Nanobody variants against a microsporidian centromere protein J domain

An arginine lay among the tyrosines on the target's beta strands, offering a positive charge beside a stretch of aromatic surface. The target was a centromere protein J C-terminal domain-containing protein from Microsporidia, and the binder was a nanobody. All structures and binding effects were computed rather than measured, each call resting on how a prediction rated the interface.

Target sequence: MERQIKQKINLLDALIRKMENKQKISLIQILRSEVAKLKELNQEYKKMINEKKVVHEEQNKGRTRYYLNDGSTYVVSADKKYRYLYDAKSRIITYEFENGQVERTFPNGLKEIRYSDGSIAVRNGNKEYDYIK

Starting nanobody: EVQLVESGGGLVQPGGSLRLSCAASGFTFDPSYVIGWVRRAPGKGEELVARLYLFYGDTYYADSVKGRFTISADISKNTAYLQMNSLRVEDTAVYYCARVDMGSFYKFENAIWGQGTLVTVSS

Modelled complex:
């Protein structure tokens, strides 16, 4: 009698634990699903932040100025023969000419000029520092 | 200390001219900056009159002043200017200069402002 009752109690306890674990497993599956959704949303948010987007656009005298979400600015001339990019992180301004010449202006006023033939000059105000190609 | 100091305001008759100056100290003008002139007339809000992108000298003017006002800068003197010609009574205002980063100019974030200079156009 006493041993049989104890065996039934042990069996019932095991069944109760299985039921509790099933509920915990279901709750864990729900939480895992919500965490996965949050991780996916966070990845999409990171892509959106890292992707340069135009947040404001202006036109003046046929020139178009694009303001980007990272503080960068992109400008296209009226005839589209030249364009420049201000990069907010480096504060370098890159100017591209139609002939392939590229000029980079640094925050301290230094200018690197890469000519279409691949030769490079560096200027600081009226001083010029040439590179021999 | 980073500062902008305006000067050149005063009393002038309609049709007259004034040149405002905006001298910078505590920092040097560089190609990443935009210099703006903003005016505030009595009982009115602020109006962006002119702006100058120090890179390549790109300029913008309010329609109310286009053809009459000219913004410029002398980098060697660390000073910006507003030449105001054919002045009208409605140009009467306190004129402020501002320095803003090129990328944030359209919303005037973190602008450095001068104290203002009064221009009165009256007969």
């Amino acid at each position: 009698m006493e041993r049989q009752i104890k065996q039934k109690i042990n069996l019932l306890d095991a069944l109760i634990r299985k039921m509790e674990n099933k509920q915990k497993i279901s709750l864990i599956q729900i939480l895992r699903s919500e965490v996965a959704k949050l991780k996916e949303l966070n990845q999409e948010y990171k892509k959106m932040i890292n992707e340069k987007k135009v947040v404001h656009e202006e036109q003046n005298k046929g020139r178009t100025r694009y303001y980007l979400n990272d503080g960068s600015t992109y400008v296209v001339s009226a005839d589209k023969k030249y364009r420049y990019l201000y990069d907010a992180k480096s504060r370098i301004i890159t100017y591209e000419f139609e002939n392939g010449q590229v000029e980079r202006t640094f925050p301290n006023g230094l200018k690197e000029i890469r000519y279409s033939d691949g030769s490079i000059a560096v200027r600081n105000g009226n001083k010029e520092y040439d590179y021999i190609k | 200390e980073v500062q902008l100091v305006e000067s050149g305001g005063g009393l002038v008759q309609p049709g007259g001219s004034l040149r405002l100056s905006c001298a910078a100290s505590g920092f040097t003008f560089d190609p990443s900056y935009v210099i703006g002139w903003v005016r505030r007339a009595p009982g009115k809000g602020e109006e962006l009159v002119a702006r100058l992108y120090l890179f390549y000298g790109d300029t913008y003017y309010a329609d109310s002043v286009k053809g009459r006002f000219t913004i410029s800068a002398d980098i060697s003197k660390n000073t910006a200017y507003l030449q105001m010609n054919s002045l009208r009574v409605e140009d009467t205002a306190v004129y402020y200069c501002a320095r803003v980063d090129m990328g944030s100019f359209y919303k005037f974030e973190n602008a450095i402002w001068g104290q203002g200079t009064l221009v009165t156009v009256s007969s």

Numbering ran sequentially along each chain, with no antibody scheme. Each step made one swap in the parent sequence, meaning the best design up to that point.

Step 1. Phe105Gly removed a ring from the binder's CDR3 that had no consistent contact with the target. The predicted effect on binding was strongly unfavorable. The variant could not be placed reliably, and the contacts did not explain why. The starting design remained the parent sequence.

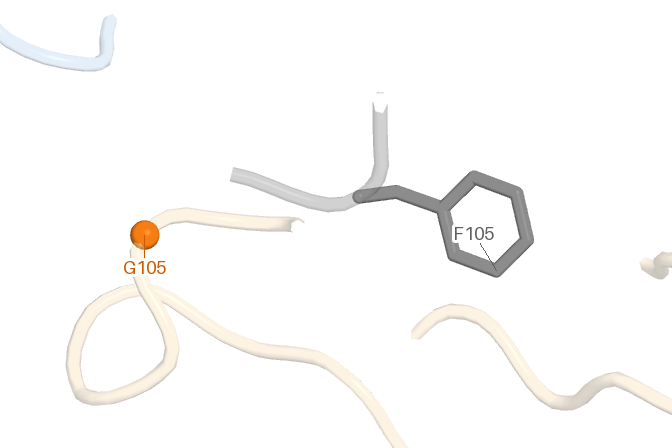
Phe105Gly is overlaid on the earlier pose, old side chain gray and new residue orange, with no target residue (blue in other close-ups) near enough to draw. The close-ups each come from a single predicted structure, whose polar contacts are dashed; the description keeps to bonds found in a majority of the models.

Step 2. Asp101Ile replaced a CDR3 aspartate that lay against target Tyr86 and hydrogen-bonded to it. Scoring suggested much poorer binding, so Asp101 stayed. No dependable complex emerged. Isoleucine's side chain cannot make that hydrogen bond, and its branching may also have disturbed the loop.

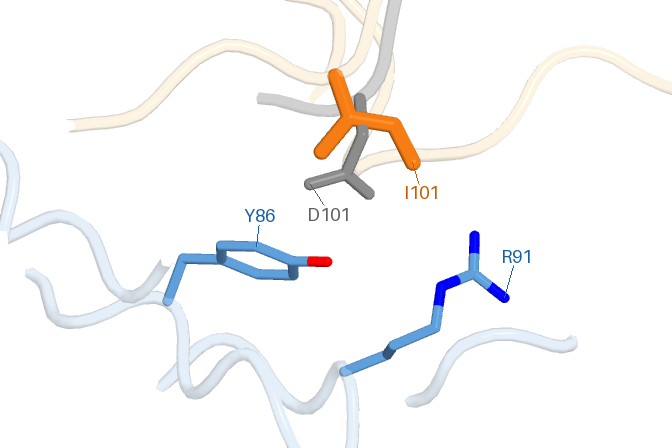
Asp101Ile is overlaid on the earlier pose beside target Tyr86 and Arg91.

Step 3. Tyr56Glu changed a CDR2 tyrosine that rested on target Tyr95 and hydrogen-bonded to target Glu103. The variant's affinity was estimated to be far higher than that of the parent sequence, and the swap was carried forward. Glu56 formed a salt bridge with target Arg65 and met target Tyr84 through packing and a hydrogen bond. Elsewhere, binder Tyr33 gained a hydrogen bond to target Arg91, and binder Met102 reached target Tyr84. The new charge pair probably helped seat the nanobody.

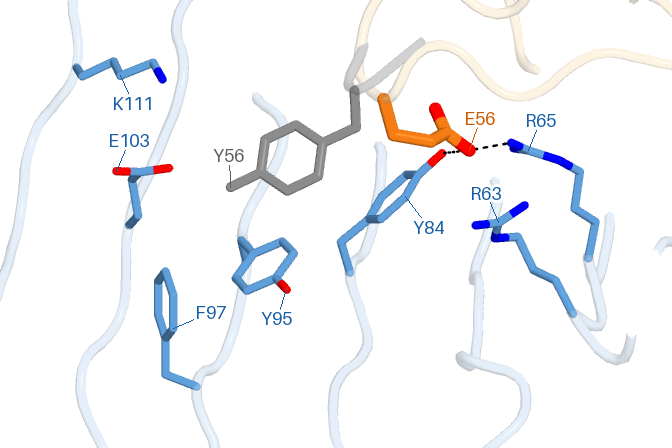
Tyr56Glu is shown with target Arg65, Tyr84, Tyr95 and Glu103.

Step 4. Phe55Tyr added a hydroxyl to a CDR2 ring nestled among target Tyr84, Ile93 and Tyr95. Predicted binding stayed about where it was, and Phe55 was retained. The tyrosine still touched target Tyr84 and Ile93 but exchanged Tyr95 for Thr105, apparently an even trade.

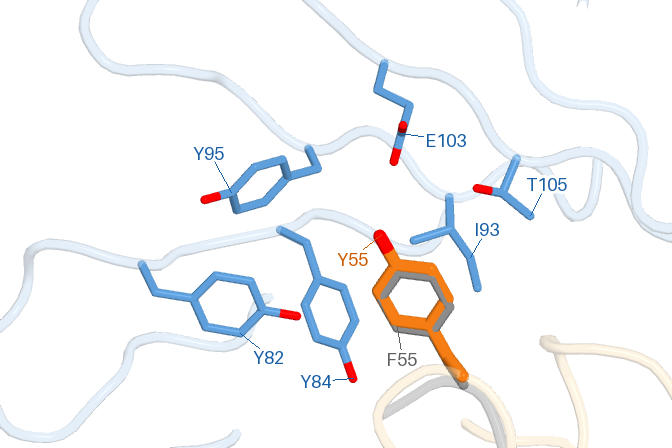
Phe55Tyr is shown among target Tyr84, Ile93, Tyr95 and Thr105.

Step 5. Ser32Trp enlarged a CDR1 serine that touched target Tyr86 and hydrogen-bonded to target Arg91. Compared with the parent sequence, it produced far looser modelled binding and was dropped. The tryptophan spread over target Tyr86, Arg91, Ile93, Thr105, Phe106 and Pro107 and bonded to the Arg91 backbone, while binder Asp101 gained a salt bridge to that arginine. However, binder Pro31, Tyr33 and Met102 lost their respective contacts with target Thr105, Arg91 and Tyr84. The large ring seemed to make its contacts by displacing others.

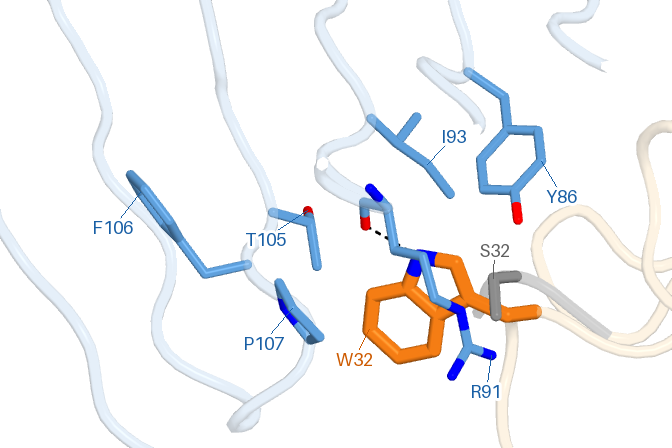
Ser32Trp is shown with target Tyr86, Arg91, Ile93 and Thr105 through Pro107.

Step 6. Ser32Lys put a long, positive side chain in place of the same serine, beside target Tyr86 and Arg91. The computed interface was plausibly less stable, and the swap was set aside. Lysine touched both residues but brought its charge close to that of Arg91. Binder Asp101 gained a salt bridge to this arginine, but binder Asp30 and Tyr33 lost their bonds to it, and binder Pro31 left target Thr105. Added length and repulsion may both have contributed.

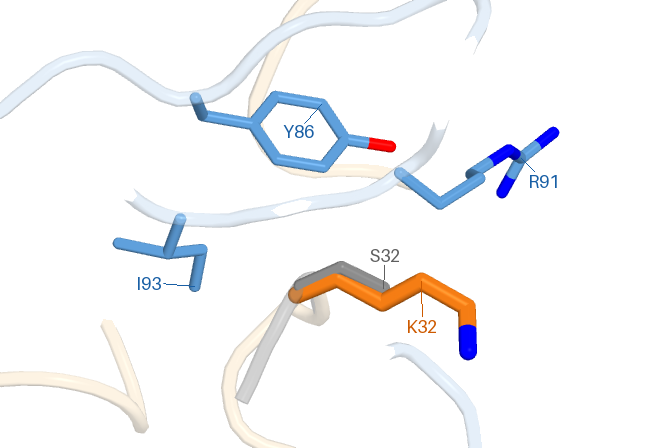
Ser32Lys is shown beside target Tyr86, Arg91 and Ile93.

Step 7. Glu56Met removed the binder carboxylate that bonded to target Arg65 and Tyr84. The computed call was unfavorable, so Glu56 stayed. Methionine lay against target Tyr82, Tyr84 and Tyr95 without those polar bonds, and binder Met102 lost touch with target Tyr84. Since glutamate outranked both tyrosine and methionine, charge pairing appeared to matter more here than hydrophobic contact.

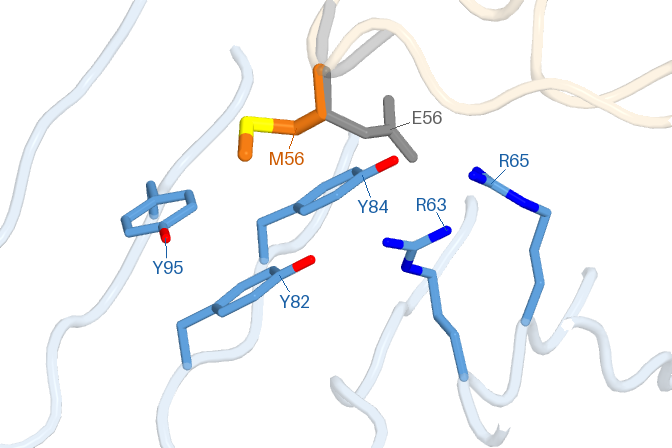
Glu56Met is shown with target Arg65, Tyr82, Tyr84 and Tyr95.

Step 8. Asp58Tyr replaced a CDR2 aspartate that formed salt bridges with target Arg63 and Arg65. Scoring pointed to poorer binding, and the parent sequence stood. The tyrosine leaned on target Asn60 and Arg63 and hydrogen-bonded to the asparagine's side chain and backbone. The salt bridges disappeared, as did the bonds from binder Thr59 to target Asn60 and Lys61. A neutral ring was probably a poor substitute for an acid beside these arginines.

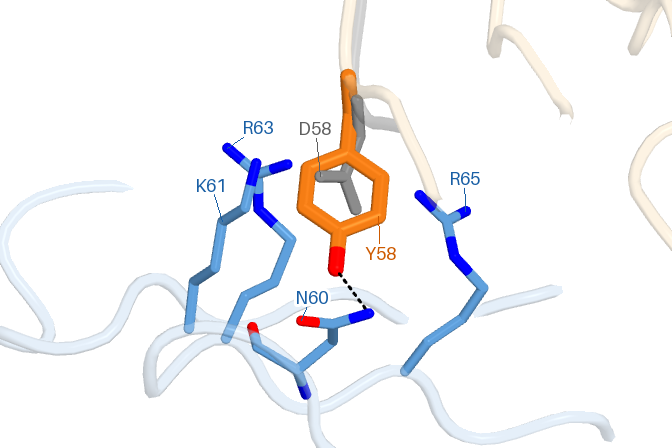
Asp58Tyr is shown with target Asn60, Lys61, Arg63 and Arg65.

Step 9. Ser32Tyr placed a phenol ring where the binder's serine met target Tyr86 and Arg91. Estimated affinity fell far below that of the parent sequence, which kept Ser32. Tyrosine contacted target Tyr86, Arg91 and Ile93 and bonded to the Arg91 backbone, and binder Asp101 again paired with that arginine. Binder Asp30, Pro31 and Tyr33 lost the same contacts as with lysine. Every larger residue tried here had disrupted CDR1 contacts, suggesting limited room.

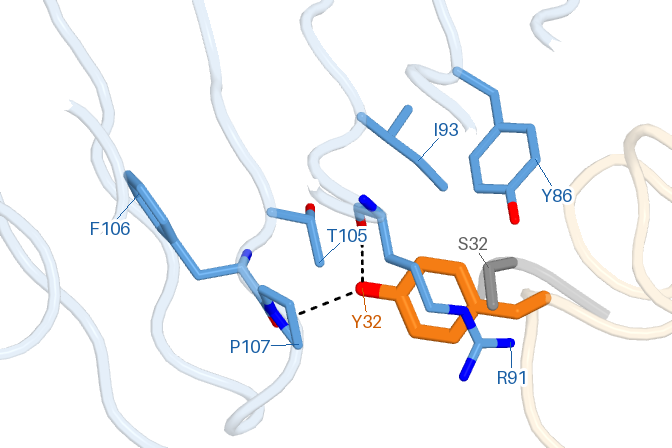
Ser32Tyr is shown with target Tyr86, Arg91, Ile93 and Thr105.

Step 10. Tyr53Arg exchanged a CDR2 tyrosine that lay along target Arg65 and hydrogen-bonded to target Tyr67. Predicted binding went down sharply, and the swap was discarded. With no trustworthy arrangement of the chains, new contacts could not be assigned. Losing the ring while adding positive charge near target Arg65 was a likely cause.

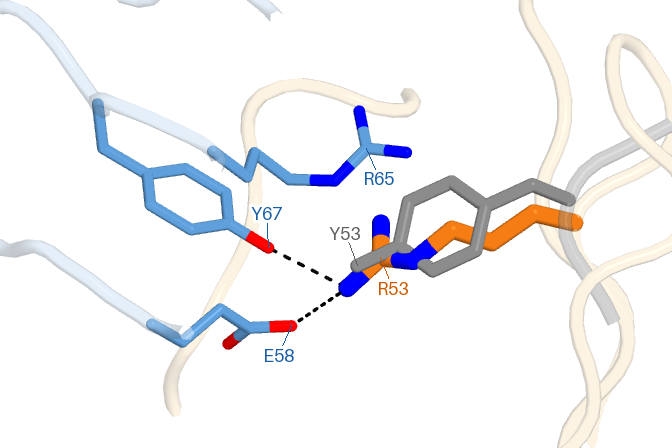
Tyr53Arg is shown with target Glu58, Arg65 and Tyr67.

Step 11. Gly103Arg added a side chain at a CDR3 position that only grazed target Tyr67, Gly71, Thr73 and Tyr86. Relative to the parent sequence, it gave much looser predicted binding and was not kept. The nanobody's placement became uncertain, perhaps because arginine had no room so close to the target.

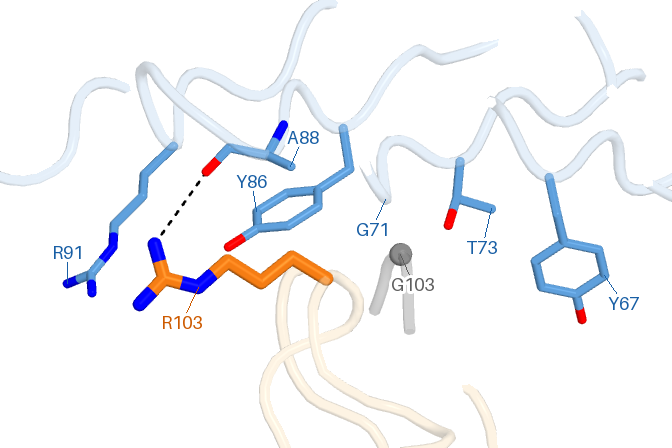
Gly103Arg is shown with target Tyr67, Gly71, Thr73 and Tyr86.

Step 12. Gly103Tyr put a neutral ring at the same lightly contacting binder glycine. The modelled interface was plausibly far less stable, and Gly103 stayed. Again no reliable complex formed. This pointed to bulk, or to a backbone shape that needed glycine, more than to charge.

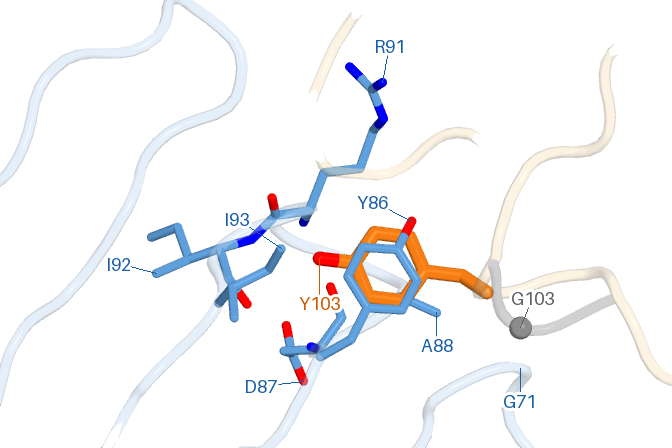
Gly103Tyr is overlaid on the earlier pose near target Gly71, Tyr86, Ala88 and Arg91.

Step 13. Pro31Tyr replaced the CDR1 proline resting on target Thr105. The prediction was strongly unfavorable, leaving the parent sequence unchanged. Tyrosine touched target Ile93, Thr105 and Phe106 and hydrogen-bonded to the target backbone at Arg91, Thr105 and Phe106, while binder Met102 lost target Tyr84. These contacts did not explain so large a drop, though proline's rigidity may have supported the loop.

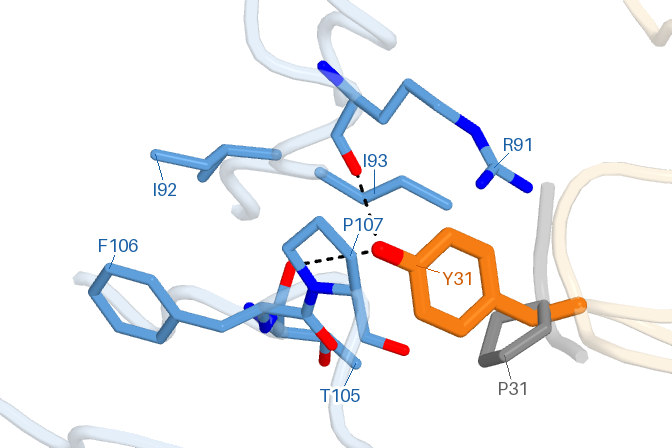
Pro31Tyr is shown with target Arg91, Ile93, Thr105 and Phe106.

Step 14. Phe105Gly again removed the CDR3 ring that lacked a steady target partner, this time in the parent sequence carrying Glu56. Scoring suggested better binding, and the swap was carried forward. Gly105 merely brushed target Tyr67, too little to explain the gain. Only Tyr56Glu distinguished this variant from that of step 1, so a better-anchored CDR2 may have let a smaller, more flexible CDR3 residue become useful.

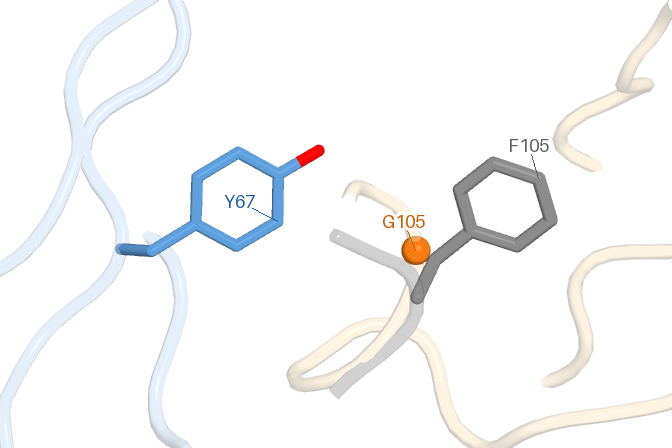
Phe105Gly is shown beside target Tyr67.

Step 15. Gly103Tyr was repeated with Gly105 in place, at the binder glycine that had skimmed target Tyr67, Gly71, Thr73 and Tyr86. Affinity was estimated to be far lower than that of the new parent sequence, and the swap was dropped. The variant again had no convincing placement, suggesting that the nearby glycine had not eased the constraint.

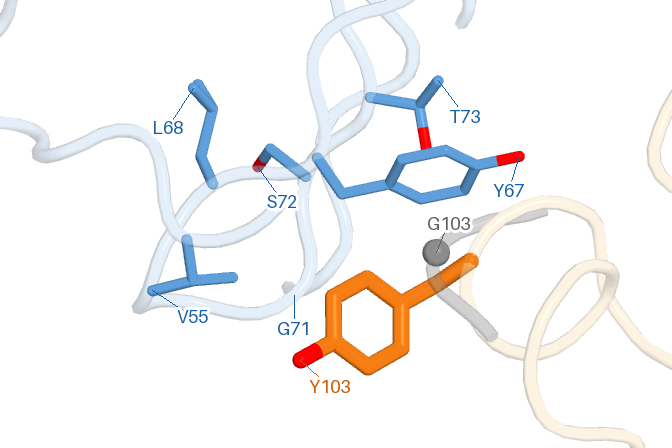
Gly103Tyr is shown with target Val55, Tyr67, Gly71 and Thr73.

Step 16. Pro31Ile put a branched hydrophobic residue where the binder's proline touched target Thr105. Expected binding went down, and Pro31 was retained. Isoleucine reached target Ile93, Thr105, Phe106 and Pro107, but binder Met102 again lost target Tyr84. As with tyrosine, wider contact seemed not to compensate for losing proline's backbone restraint.

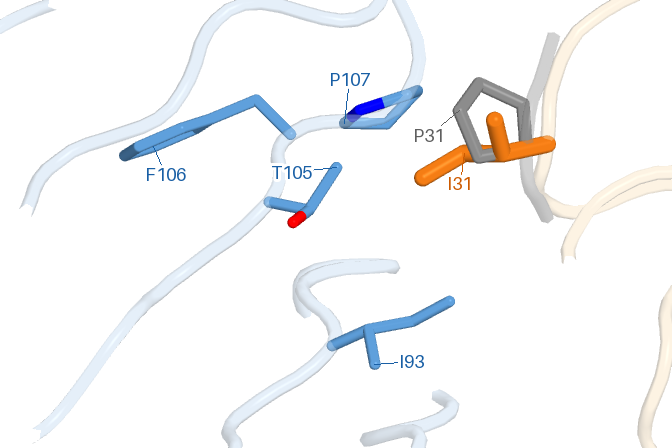
Pro31Ile is shown with target Ile93, Thr105, Phe106 and Pro107.

The best design overall carried Tyr56Glu and Phe105Gly. Its predicted binding was far better than that of the start, and its interface was modelled with moderate confidence.

Final nanobody: EVQLVESGGGLVQPGGSLRLSCAASGFTFDPSYVIGWVRRAPGKGEELVARLYLFEGDTYYADSVKGRFTISADISKNTAYLQMNSLRVEDTAVYYCARVDMGSGYKFENAIWGQGTLVTVSS

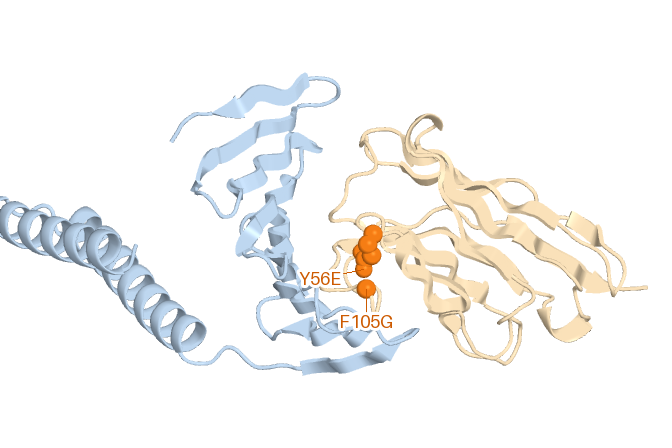
The whole final complex is shown with the target pale blue, the binder pale orange and the changes from the start as orange spheres.

Against this target, the predictions favored acids at binder positions 56 and 58, facing target Arg65 and Arg63. They also favored tyrosine at binder position 53, while phenylalanine and tyrosine served about equally at 55. In CDR1 they preferred rigid Pro31 and small Ser32, with Asp30, Ser32 and Tyr33 gathered around target Arg91. In the final model, binder Arg51 paired with target Glu58, and binder Met102 and Tyr106 covered aromatic target surface, though none of these three was varied.

In CDR3 the predictions favored glycine at 103, aspartate over isoleucine at 101 in the starting design, and glycine at 105 only once Glu56 was present. They disfavored removing the CDR2 acids, placing positive charge at binder positions 32 or 53 beside the target's arginines, and adding bulk at binder positions 31, 32 or 103, even where the larger residue touched more of the target.